Minibinder changes against a Lactobacillus GDSL-like protein

The binder covered a surface of the Lactobacillus GDSL-like protein formed mostly by loops, where exposed backbone lay among hydrophobic side chains, with neighboring helices adding polar and acidic groups. All structures and all shifts in binding described here were computed, and none was measured.

Target sequence: MKKIVLFGDSLFNGFRHHRDTDLITTALQEKLGKNAQVKNFSKSGATTVEGLDFLTQIPQDTDLVLIEYGTNDSSIVGISSQNYEKNLEQMIRFCAPSKVILVGPWQDKNGNEYTIPDHLAQNRKIVDKLAHKYHLPQIDLLTMRTGEKNVDKLYQADNLHLTDYGNQKLVELLYHAIKKELEI

Starting minibinder, 94 residues: DVEELLMEFFEAIENGADVDELQELFREAFEEIRDLDNPEQKRYKRRIKRGLRQEAEEKPDDPNVQAFIEHMLAFLDFLSGGFDDDDDDFGFAF

The two are predicted to dock like this:
């Protein structure tokens, strides 16, 4: 039985109606069955600054951590890309020897309503850079948008958080990456 | 200087500045905050959130300014994660 940790922000918490849910964790656990145990140590609204405070919650016997930060780091009240890179690299190093999948930042529906486009693009490049540096698989969440003819289906009324349809797509991306990385 | 920008921002709210001026001051302050080290960023974000709550409770005369303050509070409350100082009984002391 493989031990899997979700370590991200409101997207990993299935945030909707102004509260966290266990929707992502529950759906992943159902799809993985008895082959894995999924725990969620994500923090809604967190940048990597806040996320660093929660790193020690990750059990030392974890087999795989999915790290999903950067959406809030890219916001108008976020952090610089230099600090984002430093913080994200610290998270990666802390998780060793656990396997890691890097999950890149999301985007608000129309852009420039929550995330700053230039910061988002730079932070996405940083995820790619660190994935190459540490030989890690990565998930680009924006593939959920490019795979849709109508992105409206993905977004709640806040133009940021995912609908039930969007959450289903997120779970599919996470599930396939987990199965590939752990060969289960 | 982040201290000067924040003083200017909150004074502008109390002196009845319009939303365009407030947006510019807020943006300028955060452009400097985002480069600070992690403890400093946390400290300033908490301080700004408390100040905005106080301004929202005082209800500025201009409804566009009130909407701006509530919007920024929604961002900061969303981003606060797990550190919420709502129960603290202090002002902008740090």
């Amino acid at each position: 039985m493989k031990k899997i940790v979700l370590f991200g922000d409101s997207l990993f918490n299935g945030f909707r109606h102004h509260r966290d849910t266990d929707l992502i964790t529950t759906a992943l656990q159902e799809k993985l069955g008895k082959n894995a145990q999924v725990k969620n140590f994500s923090k809604s609204g967190a940048t990597t600054v806040e996320g660093l405070d929660f790193l020690t919650q990750i059990p030392q016997d974890t087999d795989l951590v999915l790290i999903e930060y950067g959406t809030n780091d890219s916001s108008i009240v976020g952090i610089s890309s230099q600090n984002y890179e430093k913080n994200l690299e610290q998270m990666i190093r802390f998780c060793a020897p656990s396997k890691v999948i890097l999950v890149g930042p999301w985007q608000d529906k129309n852009g420039n309503e929550y995330t700053i486009p230039d910061h988002l693009a730079q932070n996405r490049k940083i995820v790619d850079k660190l994935a190459h540096k540490y030989h890690l698989p990565q998930i680009d969440l924006l593939t959920m948008r490019t795979g849709e003819k109508n992105v409206d289906k993905l977004y709640q009324a806040d133009n940021l958080h995912l609908t039930d349809y969007g959450n289903q797509k997120l779970v599919e991306l996470l599930y396939h990456a987990i199965k590939k990385e752990l060969e289960i | 200087d982040v201290e000067e920008l924040l003083m200017e921002f909150f004074e502008a709210i109390e002196n009845g500045a319009d939303v365009d001026e407030l947006q510019e001051l807020f943006r300028e302050a955060f452009e400097e905050i985002r480069d600070l080290d992690n403890p400093e960023q946390k400290r300033y974000k908490r301080r700004i959130k408390r100040g905005l709550r106080q301004e929202a409770e005082e209800k500025p005369d201009d409804p566009n300014v009130q909407a701006f303050i509530e919007h920024m509070l929604a961002f900061l409350d969303f981003l606060s994660g797990g550190f919420d100082d709502d129960d603290d009984d202090f002002g902008f002391a740090f």

At the start, binder helices 2, 3 and 4 gathered around the target loop running from Ile76 to Ser80. Helix 3 also reached target Val49 and Asp53, and helix 4 extended to target Phe15 and Gly45. Each mutant was made from, and compared with, the best design so far, called the parent.

1. Phe30Met altered a helix 2 residue that rested on target Val77, and Phe94Tyr a terminal residue with no lasting contact. Computed binding went up, and the mutant became the parent. Met30 still met Val77 and Tyr94 stayed free, while binder Asp35 and Lys45 gained hydrogen bonds to target Asn83 and Gly78, respectively, and binder Phe75 reached Val77. Flexible methionine may have let the helices settle, though neither change was tested alone.

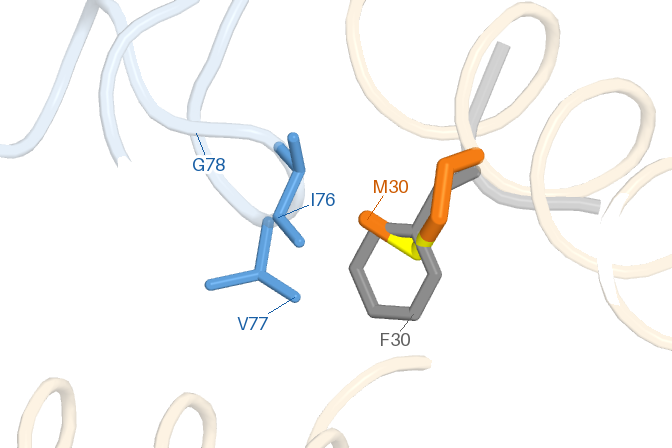
Phe30Met, with the old side chain in gray, the new one in orange, and target Ile76, Val77 and Gly78 in blue. Only one of the repeated predictions is pictured each time, with dashes for its possible hydrogen bonds; only those that persist from model to model count as bonds in the text.

2. Arg34Tyr, Asn38Gln and Met72Ala came together. Arg34 had lain along target Gly78 to Ser80 and His119, hydrogen bonding to the Ser75 backbone; Asn38 had met target Val49 and Asn87; Met72 had grazed target Ile76. The mutant ranked far lower and was dropped. It could not be placed reliably on the target, so loss of the arginine's network was only one possible cause.

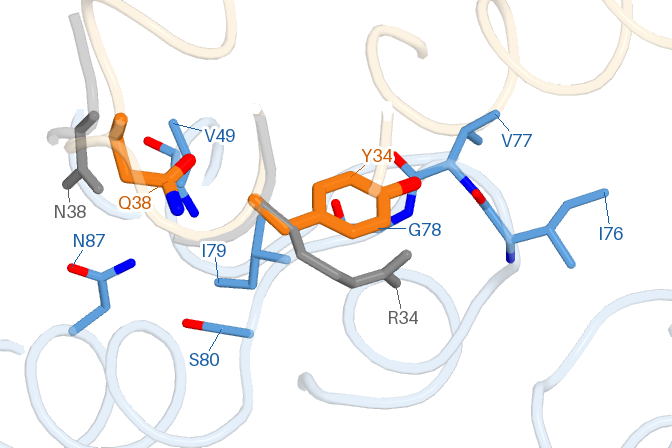
Arg34Tyr and Asn38Gln, overlaid on the parent's pose, near target Val49, Ile76 to Ser80 and Asn87.

3. Phe26Trp changed a helix 2 contact with target Val77, and Leu79Gln a helix 4 contact with target Thr47 and Glu50. The modelled interface improved greatly, and both were carried forward. Trp26 hydrogen bonded to the backbone of target Ile76, while Gln79 kept the leucine's contacts and bonded to the backbone of Val77. Each supplied a donor that its predecessor lacked, probably satisfying exposed loop carbonyls, but their separate contributions were unknown.

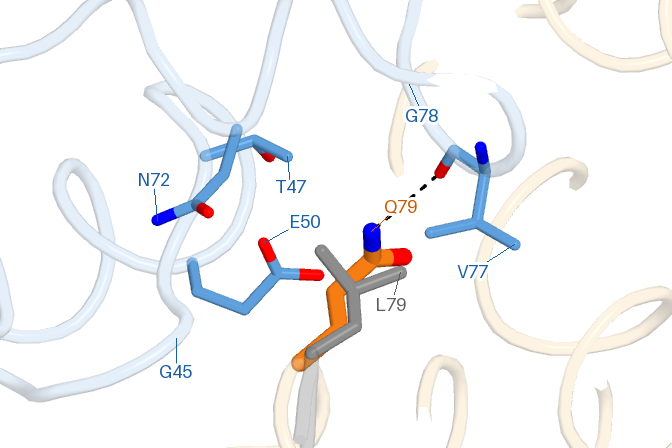
Leu79Gln among target Gly45, Thr47, Glu50 and Val77.

4. Asp35Asn removed the charge from a binder loop residue that hydrogen bonded to target Ser80 and, through its backbone, Asn83. Computed binding was essentially unchanged, and the parent stayed. Asn35 kept only the Ser80 bond, which apparently did not require a negative charge.

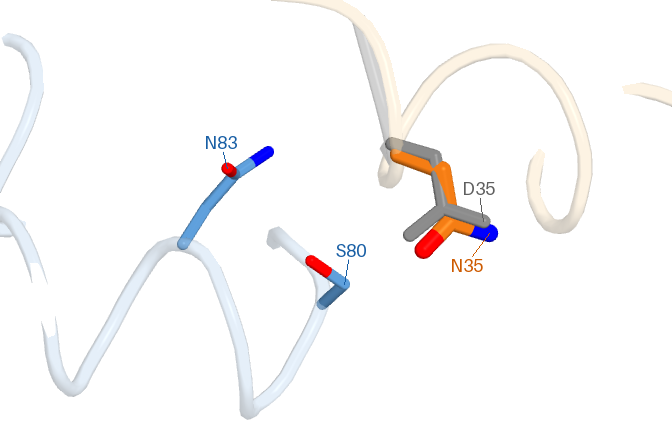
Asp35Asn beside target Ser80 and Asn83.

5. Gln79His replaced the amide that touched target Thr47 and Glu50 and bonded to the Val77 backbone. This was predicted to impair binding severely and was not kept. His79 lay against Thr47 and Val77, but its hydrogen bond went to the backbone of target Gly45. The rigid ring probably could not reproduce glutamine's reach to the Val77 backbone.

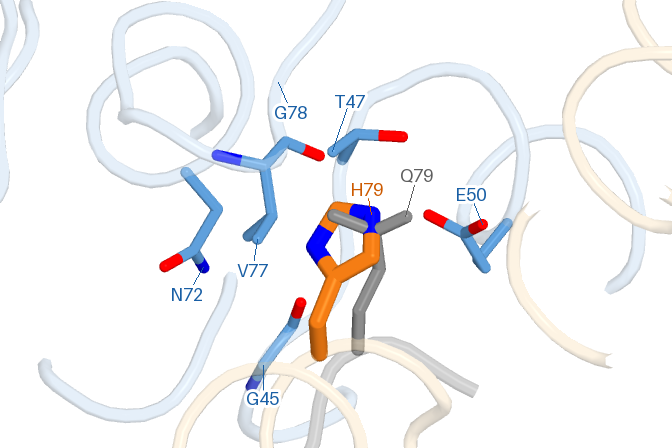
Gln79His with target Gly45, Thr47, Glu50 and Val77.

6. Asp35Phe was paired with Gln41Ser. Asp35 had bonded to target Ser80 and Asn83, and Gln41 in helix 3 had leaned on target Ile79. Computed binding went down sharply, so the parent stood. Phe35 touched Ser80 without either hydrogen bond, and Ser41 seemed too short to reach the target. Either loss could have been responsible.

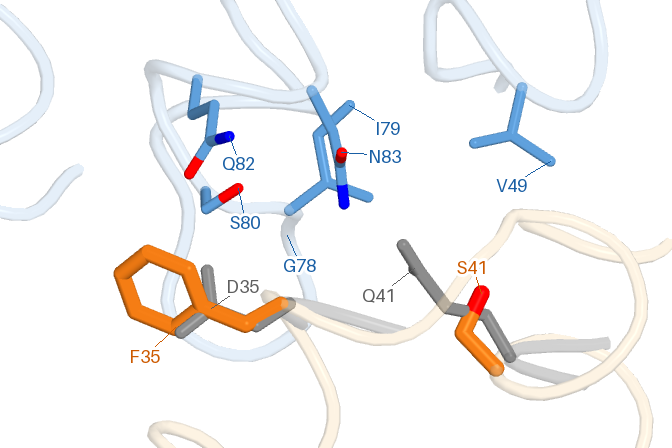
Asp35Phe and Gln41Ser near target Ile79, Ser80 and Asn83.

7. Phe78Ile and Gln79Lys altered neighbors in helix 4. Phe78 had covered target Phe15, Ser44, Gly45 and His161, while Gln79 had held the target's Val77 backbone. The pair was computed to be highly unfavorable and was discarded. The binder shifted, leaving Ile78 against target Gly45 and Glu50 and Lys79 only skimming the surface, and binder Lys45 lost its bond to target Gly78. Weaker anchoring to the loop backbone was a plausible cause.

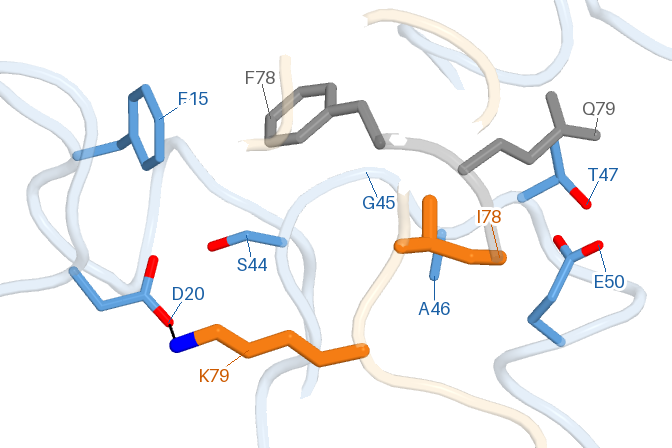
Phe78Ile and Gln79Lys with target Phe15, Ser44, Gly45 and Glu50.

8. Phe78Leu alone replaced the ring lying on target Phe15, Ser44, Gly45 and His161. The mutant ranked higher and became the parent. Leu78 retained all but the His161 contact, and binder Gln79 moved its packing from target Thr47 to Gly45. A smaller hydrophobic side chain may have fitted this patch more comfortably and let its neighbor adjust.

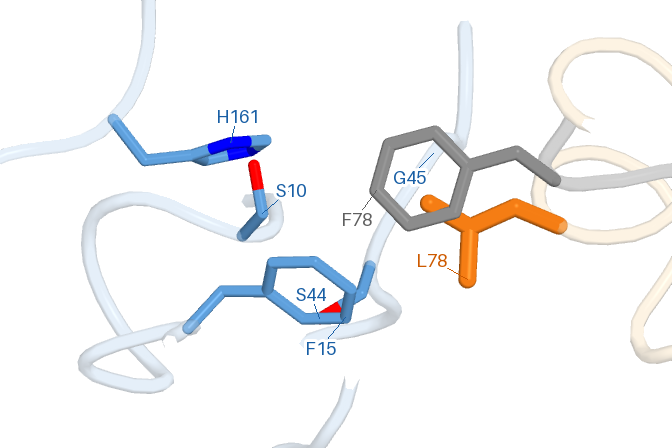
Phe78Leu against target Phe15, Ser44, Gly45 and His161.

9. Asp35Pro, Gly82Glu and Phe92Tyr all fell in binder loops. Asp35 had bonded to target Ser80 and Asn83, Gly82 had no regular partner, and Phe92 had touched target Phe54. Together they were predicted to improve binding, and all were kept. Pro35 retained just the backbone bond to Asn83, and neither Glu82 nor Tyr92 held a contact. The contacts did not explain the gain, although proline may have stiffened the turn after helix 2.

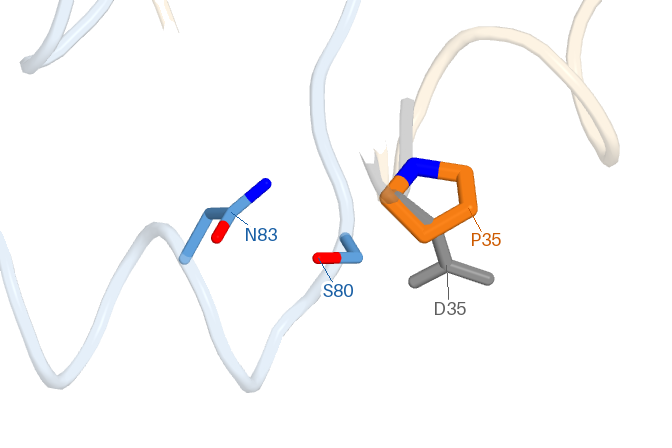
Asp35Pro next to target Ser80 and Asn83.

10. Met72Arg replaced a contact with target Ile76, and Leu78Phe restored the ring where leucine met target Phe15, Ser44 and Gly45. The modelled interface deteriorated markedly, and neither was retained. Arg72 formed a salt bridge with target Glu50 and bonded to the Val77 backbone, but the binder moved, its residues 78 and 79 left Gly45, and its Arg34 lost a backbone bond to target Ser80. The new polar contacts may have come at the expense of the overall fit.

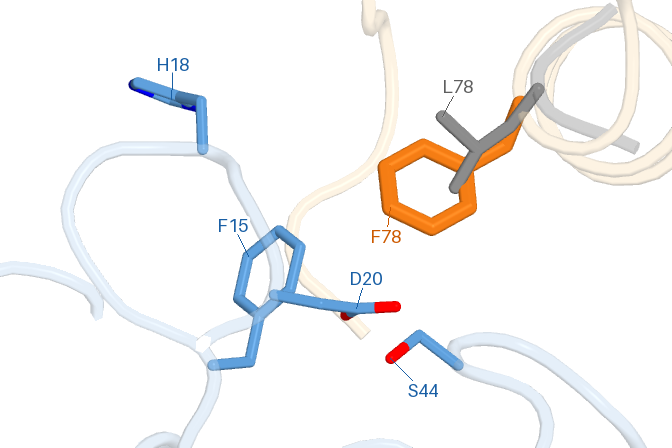
Leu78Phe, with the parent overlaid on the mutant's pose, near target Phe15, His18, Asp20 and Ser44.

11. Arg34Gln accompanied Phe75Trp. Arg34 had spanned target Ser75, Gly78 to Ser80 and His119, and Phe75 had sat on target Ile76, Val77 and Tyr114. Computed binding went down, leaving the parent in place. Gln34 preserved the main-chain bonds and bonded to Gly78, but lost Ser75 and His119; Trp75 exchanged Ile76 for target Leu160. Shorter reach at one site or extra bulk at the other could have accounted for the decline.

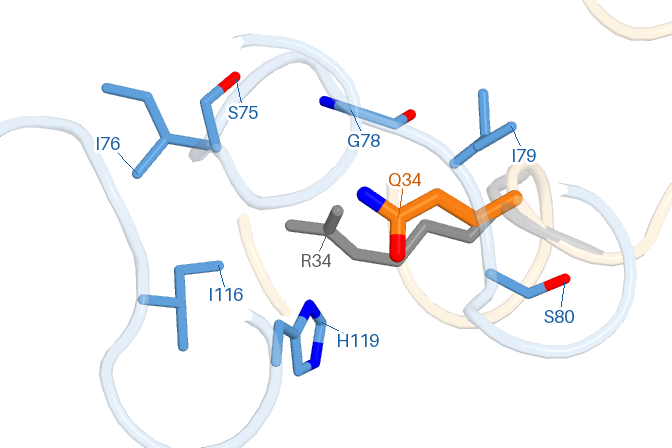
Arg34Gln with target Ser75, Gly78, Ile79, Ser80 and His119.

12. Asn38Val changed a residue resting on target Val49, and Leu78Ser one covering target Phe15, Ser44 and Gly45. The mutant ranked much lower and was set aside. No dependable binding position emerged. Serine may have left the Phe15 patch uncovered, or the branched valine may have disturbed helix 3.

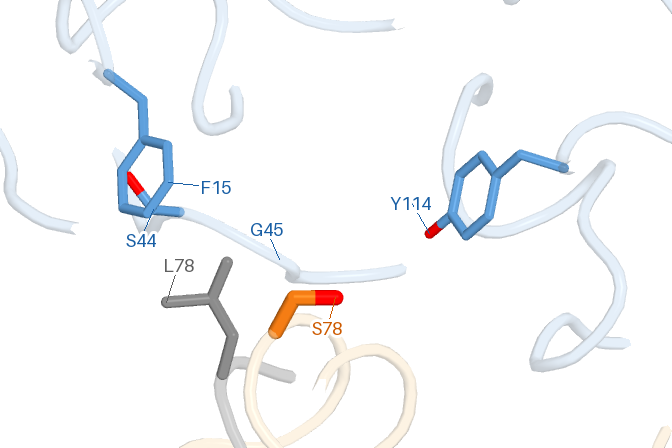
Leu78Ser, overlaid on the parent's pose, near target Phe15, Ser44, Gly45 and Tyr114.

13. Tyr92Ser shortened a binder tail residue that had no persistent contact. The mutant ranked about level with the parent, which was retained. Ser92 was likewise unengaged, suggesting that this side chain contributed little to the interface.

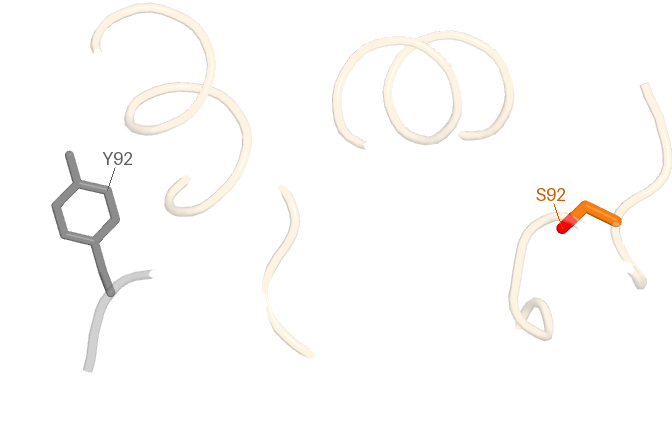
Tyr92Ser, with the parent overlaid on the mutant's pose and no target residue near enough to draw.

14. Arg34Ile and Gln41Thr replaced the arginine stretching from target Ser75 to His119 and the glutamine on target Ile79. They were computed to be strongly unfavorable and were dropped. The binder's placement was too uncertain to assign contacts. Both new residues were shorter and beta-branched, which could have cost reach as well as helix stability.

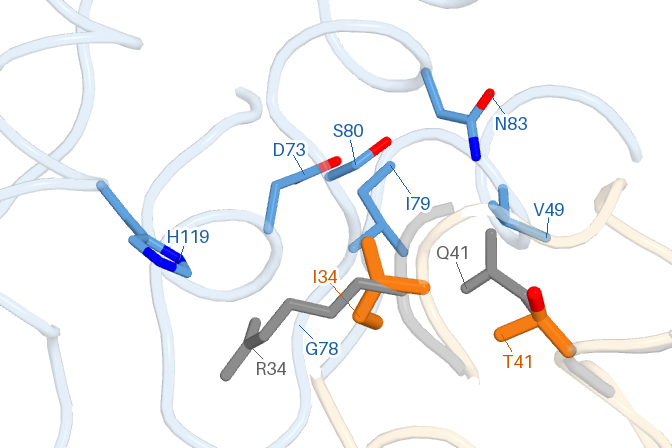
Arg34Ile and Gln41Thr, overlaid on the parent's pose, near target Gly78, Ile79, Ser80 and His119.

15. Glu31Phe altered a residue that brushed target His119, and Pro35Leu one whose backbone bonded to target Asn83. The modelled interface deteriorated, and the parent remained. Phe31 found no stable partner and Leu35 only grazed target Ser80 and Asn83, although binder Arg34 gained bonds to target Ile79 and His119. A looser turn lacking that Asn83 bond may have outweighed those gains.

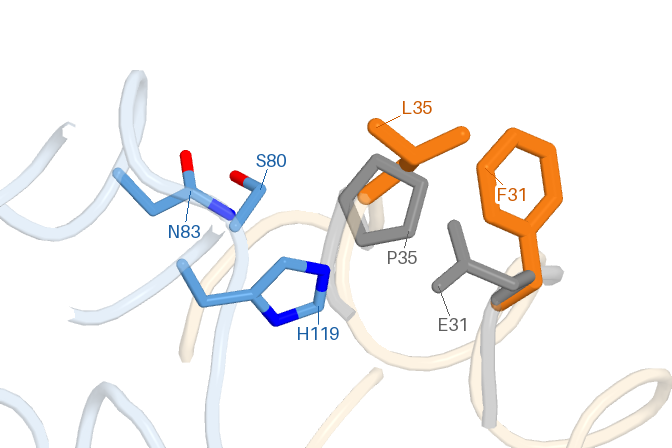
Pro35Leu and Glu31Phe near target Ser80, Asn83 and His119.

16. Lys45Arg came with Leu78Ile. In this parent Lys45 bonded to the backbone of target Val77, and Leu78 touched target Phe15, Ser44 and Gly45. The pair was predicted to impair binding greatly and was not adopted. Both new residues kept those partners, and Arg45 added a salt bridge with target Glu50, so the contacts left the drop unexplained. Isoleucine's branching may have suited the helix less well than leucine's.

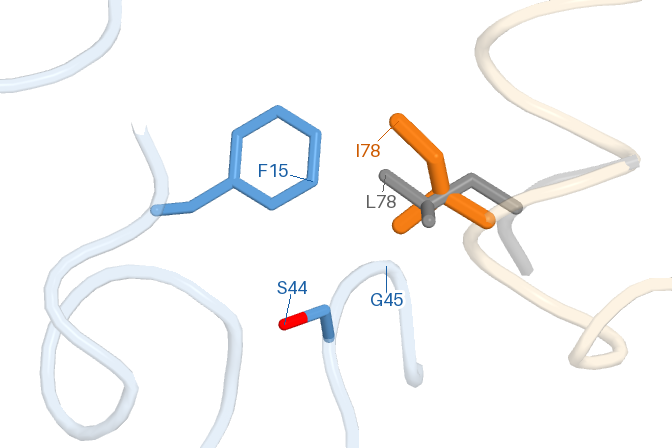
Leu78Ile against target Phe15, Ser44 and Gly45.

The best design overall was mutant 9, whose predicted binding ranked far above that of the start, with a confidently modelled interface. It carried Phe26Trp, Phe30Met, Asp35Pro, Phe78Leu, Leu79Gln, Gly82Glu, Phe92Tyr and Phe94Tyr.

Final sequence: DVEELLMEFFEAIENGADVDELQELWREAMEEIRPLDNPEQKRYKRRIKRGLRQEAEEKPDDPNVQAFIEHMLAFLDLQSGEFDDDDDDFGYAY

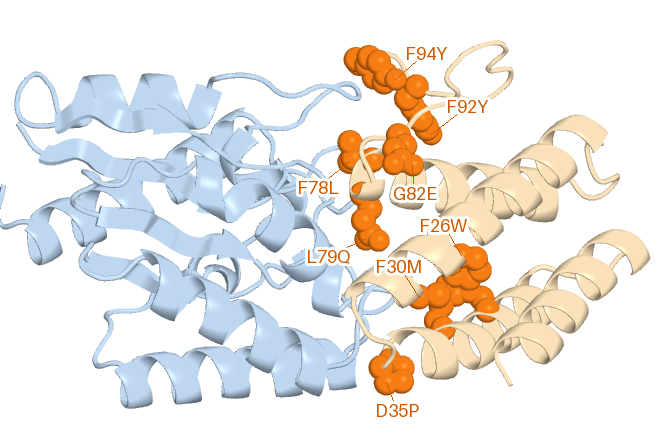
The final complex, with the target in pale blue, the binder in pale orange, and side chains that differ from the start as orange spheres.

The predictions favored a binder that gripped the target's Ser75 to Ser80 loop through both packing and hydrogen bonds to its backbone. Hydrophobic binder residues Met30, Met72, Phe75 and Leu76 surrounded target Ile76 and Val77, while the donors on binder Trp26, Arg34, Lys45 and Gln79 reached the loop's main chain. Single changes gave the clearest preferences: glutamine over histidine at binder position 79, and leucine over phenylalanine at 78, facing target Phe15. Combined changes suggested, less firmly, a long arginine at binder position 34, proline at 35 and glutamine at 41. Binder Asn38 and Lys42 covered target Val49, with the lysine also pairing with target Asp53.

The predictions disfavored mutants with short or beta-branched residues at binder positions 34, 41 or 78, or with large hydrophobic residues at 35. Mutants that added an arginine salt bridge to target Glu50 also ranked far lower, so an extra contact was no guarantee of better computed binding.